Engineer: Which surface of the target does this 86-residue minibinder cover? The target is the HTH-type transcriptional repressor YtrA from Planctomycetia.

Target sequence: MQLQIDPNDGIPIYEQLIRQVKYAVAEGVLVPGQVIPSVREMAKLIAVNPNTVQRAYLQLQDETVLEALRGRGMAVCQNARLRCVSDRQQMVAERMDAVVDEGVRSGLAADPLREMFENSLRNATQKSEGQS

Starting binder: SEYTEEEVVAQADMALDSIEVYEDLDPEKVEEVKERLERILERADNGEVTESDRAFLKVARKIFADPNKTREEKLEEIVKFLKENQ

The two are predicted to dock like this:
């Protein structure tokens, strides 16, 4: 699992962590029963304040995506994938809505925005195809 | 409002993972909290969870989740509650 934390993203770091864990579960990179690093270990791995990881993990537990293992670490819950797949589309759509709204408020017209989206999509899917 | 036995186990397990964050600050205090959490798990295994156990877990979760407290403040508050609500 590759974590991509950007302090300048405009999304709080704990929320970025939540999103990326849920995306990994939805994609099947993290599977039910798979162990992920503890709060302390994850904070070290991504160089983030342990309080931030702790907040993210508590929310993932509340959402029944992760459960704590006695002894150390966290595991992906048995039914987490279905929940994370359902959440993924809305989570992505919300980010797209926010970016589009910002573009409109800045004065960009619809056609330039469509072109920007198509270029971004093309670049992203070309990278994915090159790696498969 | 009251944690079920299953919820008590889940919350105690999460608290055990969470308290390890504070090991470098004060291992003795961390051990005191761990010992209480282990006793809660033992009582849950035997159907003997107390109201004090549930209160401790609820307070600990609230403290851990607070974005406005430092690690030092969180450990101090949890230990204070532990000692006042044995």
């Amino acid at each position: 699992m590759q974590l991509q934390i950007d302090p300048n993203d405009g999304i709080p770091i704990y929320e970025q962590l939540i999103r990326q864990v849920k995306y990994a579960v939805a994609e099947g990179v993290l599977v039910p029963g798979q162990v992920i690093p503890s709060v302390r270990e994850m904070a070290k791995l991504i160089a983030v304040n342990p309080n931030t990881v702790q907040r993210a993990y508590l929310q993932l537990q509340d959402e029944t995506v992760l459960e704590a293992l006695r002894g150390r670490g966290m595991a992906v819950c048995q039914n987490a994938r279905l929940r994370c797949v359902s959440d993924r589309q809305q989570m992505v759509a919300e980010r797209m809505d926010a970016v589009v709204d910002e573009g409109v408020r800045s004065g960009l017209a619809a056609d330039p925005l469509r072109e920007m989206f198509e270029n971004s999509l093309r670049n992203a899917t070309q990278k994915s195809e090159g790696q498969s | 409002s009251e944690y079920t036995e299953e919820e008590v186990v889940a919350q105690a397990d999460m608290a055990l993972d969470s308290i390890e964050v504070y090991e470098d600050l004060d291992p003795e205090k961390v051990e005191e909290v761990k010992e209480r959490l282990e006793r809660i798990l033992e009582r849950a295994d035997n159907g003997e969870v107390t109201e004090s156990d549930r209160a401790f877990l609820k307070v600990a979760r609230k403290i851990f989740a607070d974005p406005n407290k430092t690690r030092e403040e969180k450990l101090e508050e949890i230990v204070k509650f532990l000692k006042e609500n044995q």

Analyst: It covers a largely helical patch with adjoining strands and loops, where hydrophobic side chains lie among amides and charged groups. Every structure and binding effect discussed here is computed, not measured.

Engineer: In the binder's first helix, Asp17 rests on target Ser38 and hydrogen-bonds to the Val39 backbone. What does asparagine in place of Asp17 do to the strength of the complex?

Analyst: It is predicted to strengthen it, so this variant becomes the incumbent, the design that further changes build on. Asn17 only grazes target Ser38, Val39, Gly73 and Met74. Those contacts don't explain the gain, though a neutral amide may be easier to shield from water.

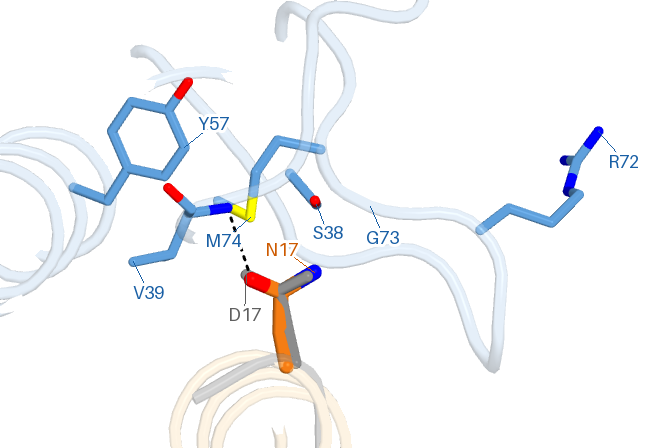
Asparagine (orange) in place of Asp17 (gray), with target residues including Ser38, Val39 and Met74 in blue. Only one of the repeated predictions is pictured each time, with dashes for its possible hydrogen bonds; the discussion ignores those that don't recur across predictions.

Engineer: Binder Lys74, in the fourth helix, brushes target Asn51 and Gln54. How would glutamine in place of Lys74 fare?

Analyst: Likely on par with the incumbent, which stays. Gln74 hydrogen-bonds to target Asn51, apparently for little net benefit.

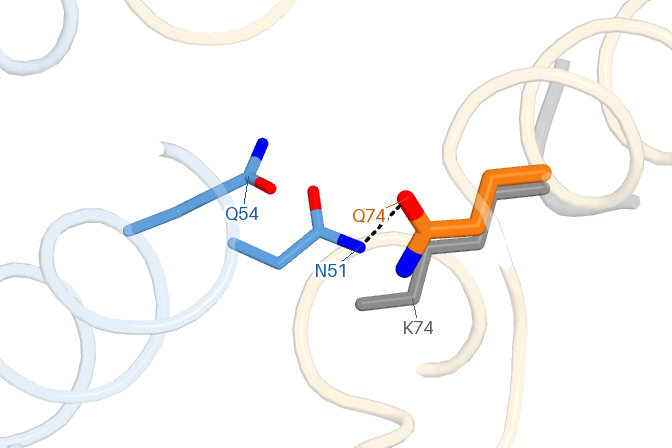
Glutamine in place of Lys74, beside target Asn51 and Gln54.

Engineer: Do glutamate in place of Arg39 and glutamine in place of Ala55 together favor binding? These sites, in the binder's second and third helices, lack steady target contact.

Analyst: The prediction leans neither way, and neither change is kept. Both new side chains also stay clear of the target, which probably explains it.

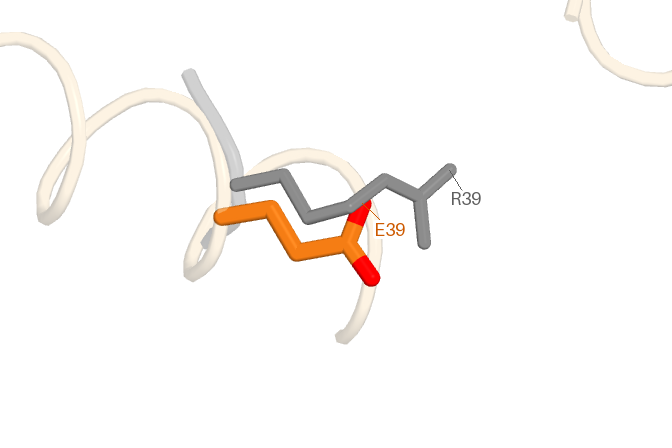
Glutamate in place of Arg39, with no target residue near enough to draw.

Engineer: The backbone of Ala10, in the binder's first helix, hydrogen-bonds to target Gln61. Should I expect glutamate in place of Ala10 to boost binding?

Analyst: No, expect a decline, so alanine stays. Glu10 loses that bond and only skims target Gln61 and Ala68. A small side chain may let the helix approach more closely.

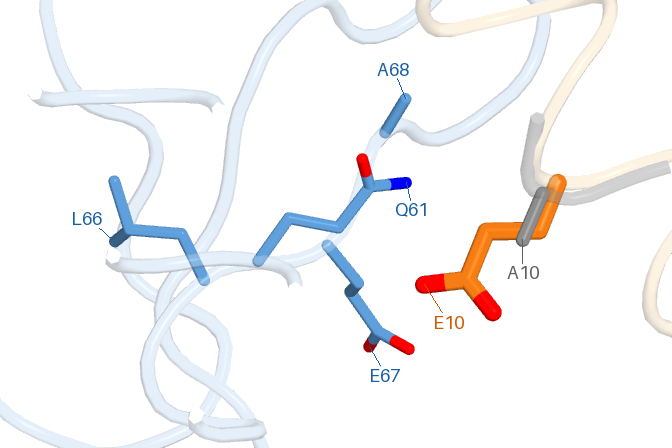
Glutamate in place of Ala10, near target Gln61 and Ala68.

Engineer: Binder Arg61, in the third helix, lies against target Leu58, hydrogen-bonds to its backbone and to Gln61, and forms a salt bridge with Asp62. What does asparagine in place of Arg61 do to the complex?

Analyst: It greatly weakens predicted binding and is dropped. The variant cannot be placed reliably on the target. Asparagine, short and neutral, presumably cannot span that network.

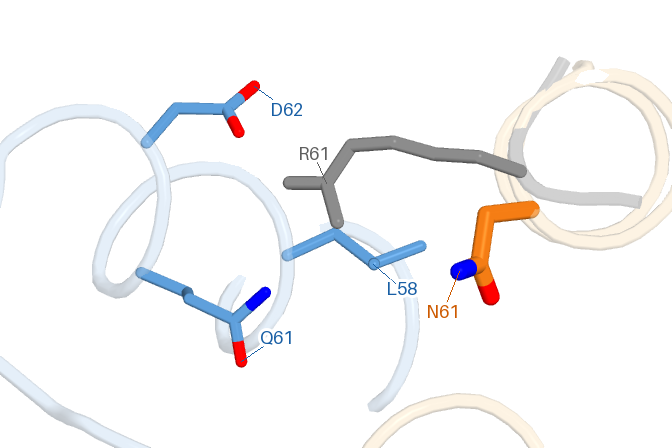
Asparagine in place of Arg61, with target Leu58, Gln61 and Asp62.

Engineer: How would the binder fare with aspartate in place of Asn17 and lysine in place of Arg61? The first site lightly touches the target around Ser38, and the second holds that same network.

Analyst: Likely worse than the incumbent, which stands. No dependable binding arrangement emerges. Aspartate undoes an earlier gain, so lysine's own effect cannot be separated.

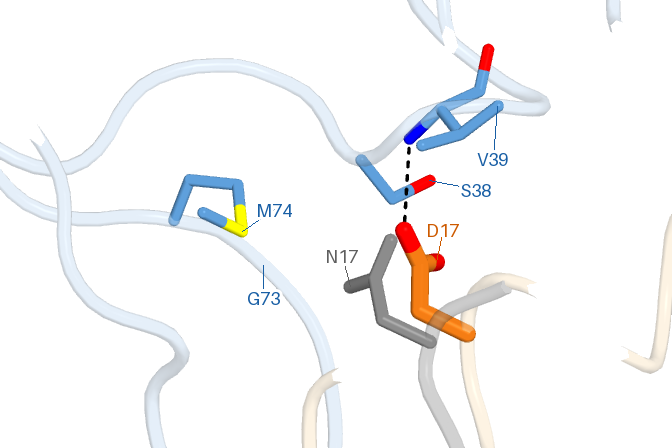
Aspartate in place of Asn17, with target Ser38, Val39, Gly73 and Met74.

Engineer: Met14, in the binder's first helix, nestles among target Leu58, Gln61, Ala68 and Met74. Does leucine in place of Met14 favor or disfavor binding?

Analyst: It strongly disfavors predicted binding and leaves the binder's placement uncertain, so methionine stays. Both are hydrophobic, but branched leucine may not fit where flexible methionine does.

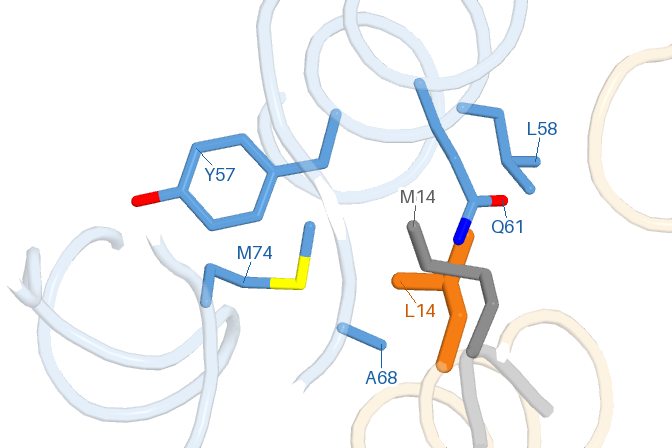
Leucine in place of Met14, among target Tyr57, Leu58, Gln61, Ala68 and Met74.

Engineer: Should I expect a boost from histidine in place of Arg61, the binder's link to target Leu58, Gln61 and Asp62?

Analyst: No, expect a decline, and arginine remains. His61 makes just a hydrogen bond to target Asp62, probably because it lacks arginine's reach and dependable charge.

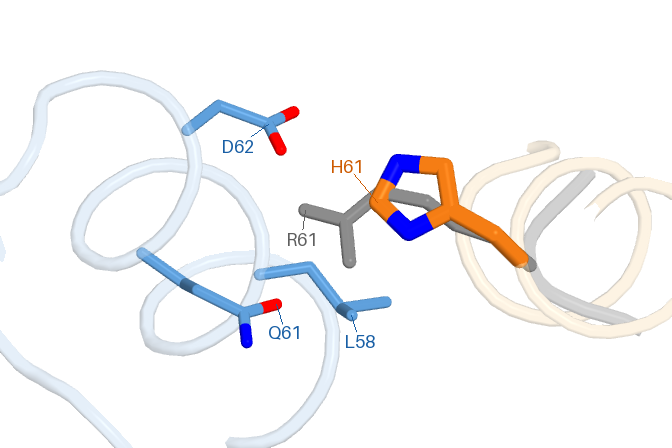
Histidine in place of Arg61, with target Leu58, Gln61 and Asp62.

Engineer: Phe64, in the binder's third helix, leans on target Gln54. What does glutamine in place of Phe64 do to the complex?

Analyst: It is predicted to weaken it and is set aside. Gln64 still rests on target Gln54, so the contacts don't settle why; the broad ring may cover it better.

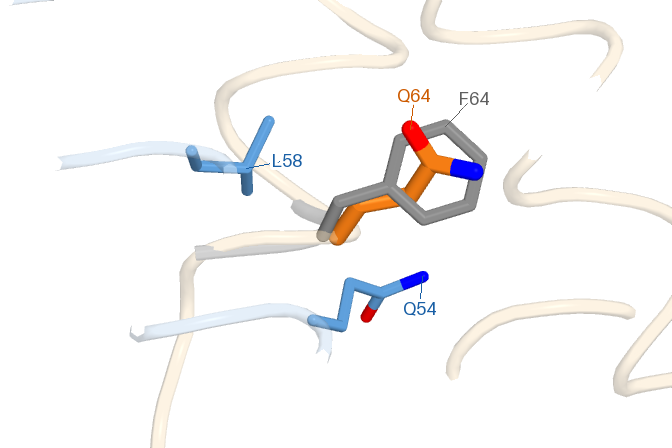
Glutamine in place of Phe64, near target Gln54 and Leu58.

Engineer: Glu20, in the binder's first helix, grazes target Ser38 and Arg40. How would isoleucine in place of Glu20 fare?

Analyst: Likely worse, so the incumbent holds. Ile20 makes a backbone hydrogen bond to target Arg40, but losing a negative charge near that arginine may cost more.

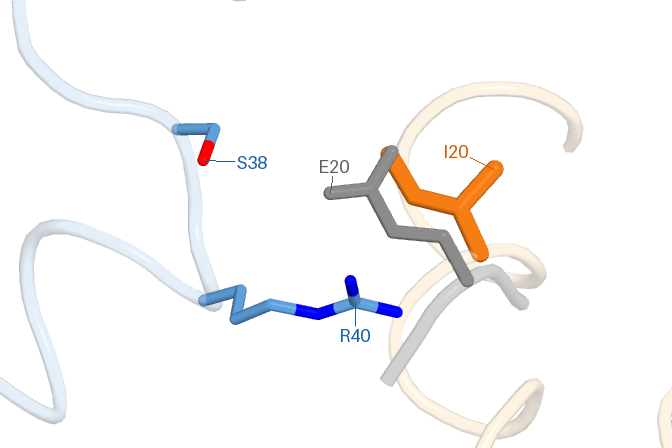
Isoleucine in place of Glu20, near target Ser38 and Arg40.

Engineer: Arg71, in the binder's fourth helix, just reaches target Asn51. Does leucine in place of Arg71 favor or disfavor binding?

Analyst: It favors predicted binding and joins the incumbent. Leu71 settles against target Asn51, and binder Asp24 gains a salt bridge to target Arg40. Removing a long, charged side chain may let the binder seat better.

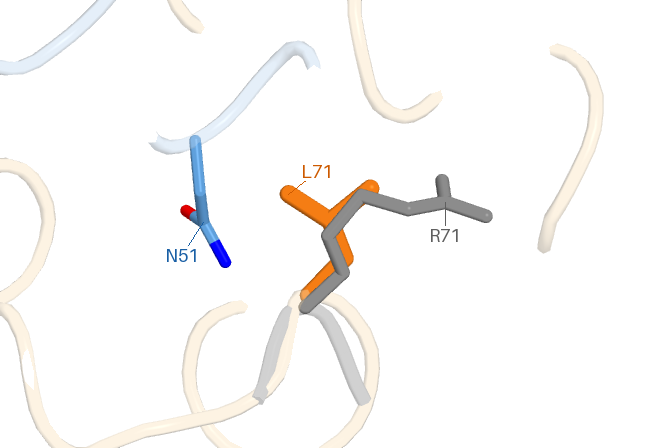
Leucine in place of Arg71, beside target Asn51.

Engineer: Binder Lys74 now hydrogen-bonds to target Asn51. Should I expect glutamine in place of Lys74 to boost binding in this setting?

Analyst: No, expect a steep decline, so lysine stays. Gln74 only brushes target Asn51 and Gln54, and binder Ser18 loses its backbone hydrogen bond to Gln54. The same change is neutral with Arg71 present, suggesting that lysine's value depends on its surroundings.

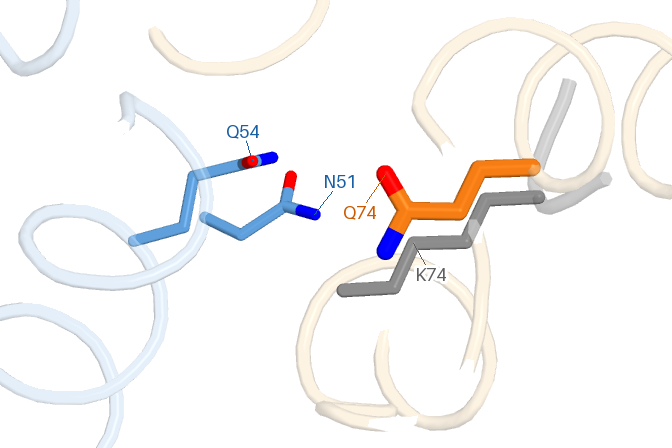
Glutamine in place of Lys74, with target Asn51 and Gln54.

Engineer: Tyr3, in a binder loop, has no lasting target contact. What does tryptophan in place of Tyr3 do to the complex?

Analyst: Nothing notable is predicted, and tyrosine stays. Trp3 likewise appears to lie outside the interface.

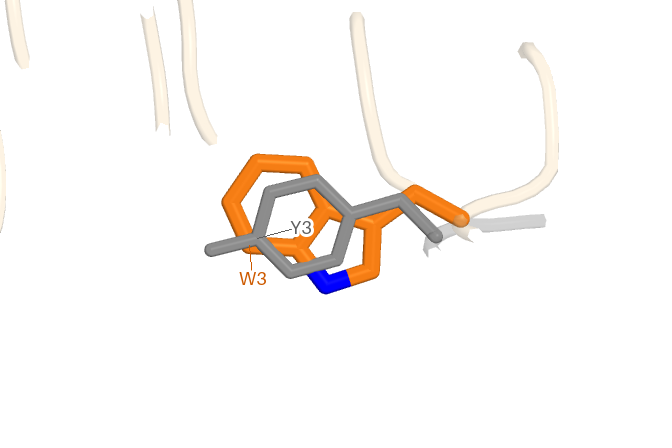
Tryptophan in place of Tyr3, with no target residue close enough to show.

Engineer: Binder Gln11, in the first helix, skims target Gln61, while Ala65, in the third, skims target Arg55 and Leu58. How would aspartate in place of Gln11 with histidine in place of Ala65 fare?

Analyst: Likely far worse than the incumbent, so both are dropped. Asp11 has no steady contact, His65 presses on target Leu58, and binder Lys74 gains a hydrogen bond to target Gln54. However, binder Met14 leaves target Tyr57, and binder Ser18 and Arg61 lose their hydrogen bonds to target Gln54 and the Leu58 backbone, respectively. The interface may shift, though either change could be responsible.

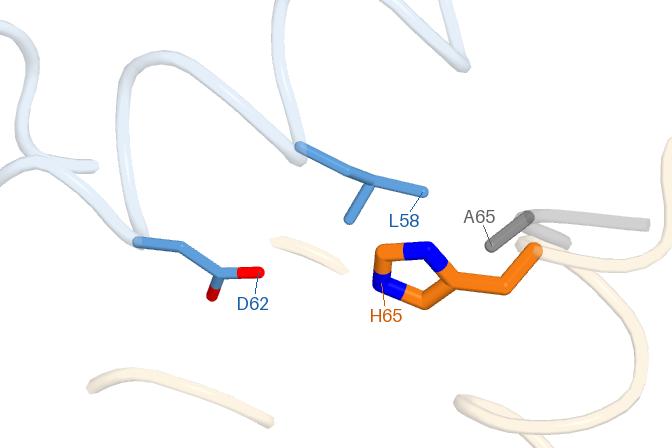
Histidine in place of Ala65, near target Leu58 and Asp62.

Engineer: Binder Leu41, in the second helix, rests against target Arg70, and binder Lys74 hydrogen-bonds to target Asn51. Do phenylalanine in place of Leu41 and leucine in place of Lys74 favor or disfavor binding?

Analyst: Together they strongly disfavor predicted binding and are discarded. No trustworthy placement emerges. Added bulk, the loss of a polar group, or both could be the cause.

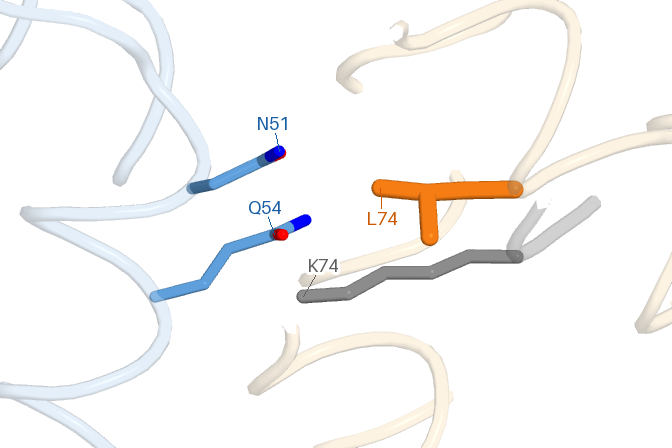
Leucine in place of Lys74, with target Asn51 and Gln54.

Engineer: In the binder's first helix, Val9 grazes target Arg70 and Asn17 now sits against target Met74. Should I expect a boost from tryptophan in place of Val9 with glutamine in place of Asn17?

Analyst: No, expect a large decline, and the incumbent stands. The modelled complex is too uncertain to read. Both side chains grow, so crowding is plausible at either site.

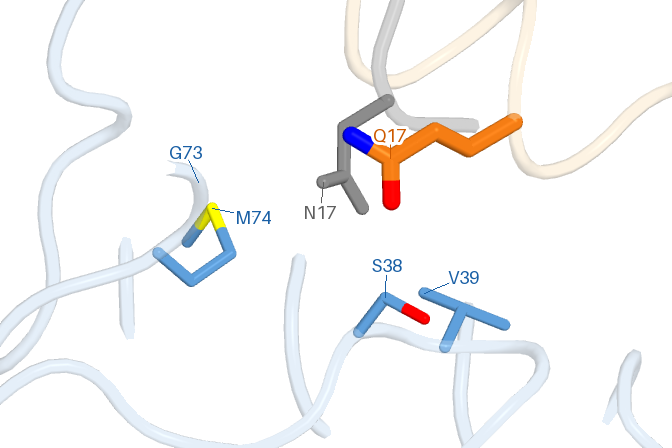
Glutamine in place of Asn17, with target Ser38, Val39, Gly73 and Met74.

Engineer: Binder Leu71 lies against target Asn51. What does serine in place of Leu71 do to the complex?

Analyst: Nothing notable in the prediction, so leucine stays. Ser71 hydrogen-bonds to target Asn51, while binder Lys69 loses its backbone bond there. The earlier gain may therefore owe more to removing arginine than to adding a hydrophobic group.

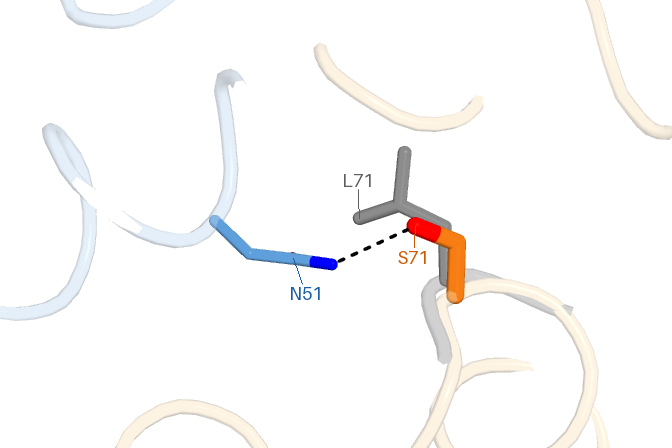
Serine in place of Leu71, beside target Asn51.

Engineer: Binder Phe64 covers target Gln54, and binder Lys74 hydrogen-bonds to target Asn51. How would tyrosine in place of Phe64 with arginine in place of Lys74 fare?

Analyst: Likely far worse than the incumbent, and neither is kept. The binder finds no convincing position. Both changes preserve the general chemistry but add size, which one or both sites may not tolerate.

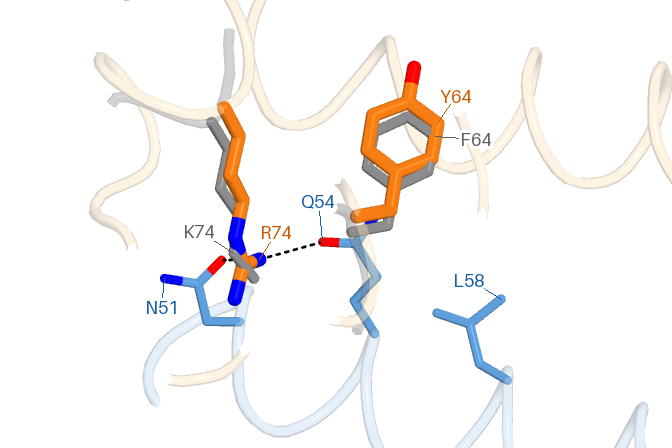
Tyrosine in place of Phe64 and arginine in place of Lys74, with target Asn51, Gln54 and Leu58.

Engineer: In the binder's first helix, Asp13 touches target Ala68 and forms a salt bridge with Arg70, while Ser18 makes a backbone hydrogen bond to target Gln54. Do leucine in place of Asp13 and isoleucine in place of Ser18 favor or disfavor binding?

Analyst: They strongly favor predicted binding, and both are kept. Leu13 lies against target Ala68, Leu69 and Arg70, and Ile18 against target Gln54 and Leu58. Binder Asn17 gains packing with target Ser38 and a hydrogen bond to the Val39 backbone, and binder Phe64 gains a backbone bond to target Gln54. Binder Met14 gives up target Tyr57, Leu58 and Ala68. The new hydrophobic coverage probably outweighs the lost salt bridge, though neither change can take sole credit.

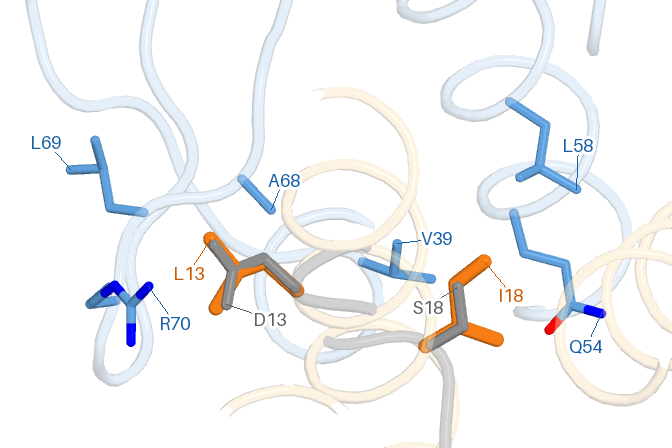
Leucine in place of Asp13 and isoleucine in place of Ser18, with target Gln54, Leu58, Ala68, Leu69 and Arg70.

Engineer: Which design comes out best overall?

Analyst: That variant, which is predicted to bind far better than the start, with a confidently modelled interface. Its new residues are Leu13, Asn17, Ile18 and Leu71.

Final binder: SEYTEEEVVAQALMALNIIEVYEDLDPEKVEEVKERLERILERADNGEVTESDRAFLKVARKIFADPNKTLEEKLEEIVKFLKENQ

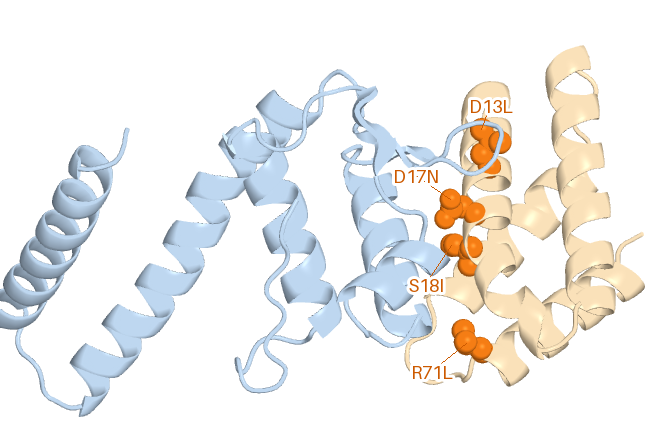
The final complex, with the target pale blue, the binder pale orange and the changed side chains as orange spheres.

Engineer: So what does this target want from a binder?

Analyst: The predictions favor a first helix with a hydrophobic face of Leu13, Met14 and Ile18, spread across the target around Leu58, Ala68 and Met74. Alongside, they favor the binder's small Ala10, neutral Asn17 and acidic Glu20. Binder Asp24 and Asp45 form salt bridges with target Arg40 and Arg70 in the final model, though no variant tests them.

From the third helix, the predictions favor Arg61 for its reach to target Leu58, Gln61 and Asp62, and Phe64 beside target Gln54. From the fourth, they favor leucine or serine over arginine at position 71, and Lys74 hydrogen-bonding to target Asn51.

They argue against shortening binder Arg61, putting branched leucine at position 14, or placing glutamate at 10 or glutamine at 64. Paired changes that enlarge positions 9 and 17, or 64 and 74, also fare poorly, while the changes away from the interface bring no predicted gain.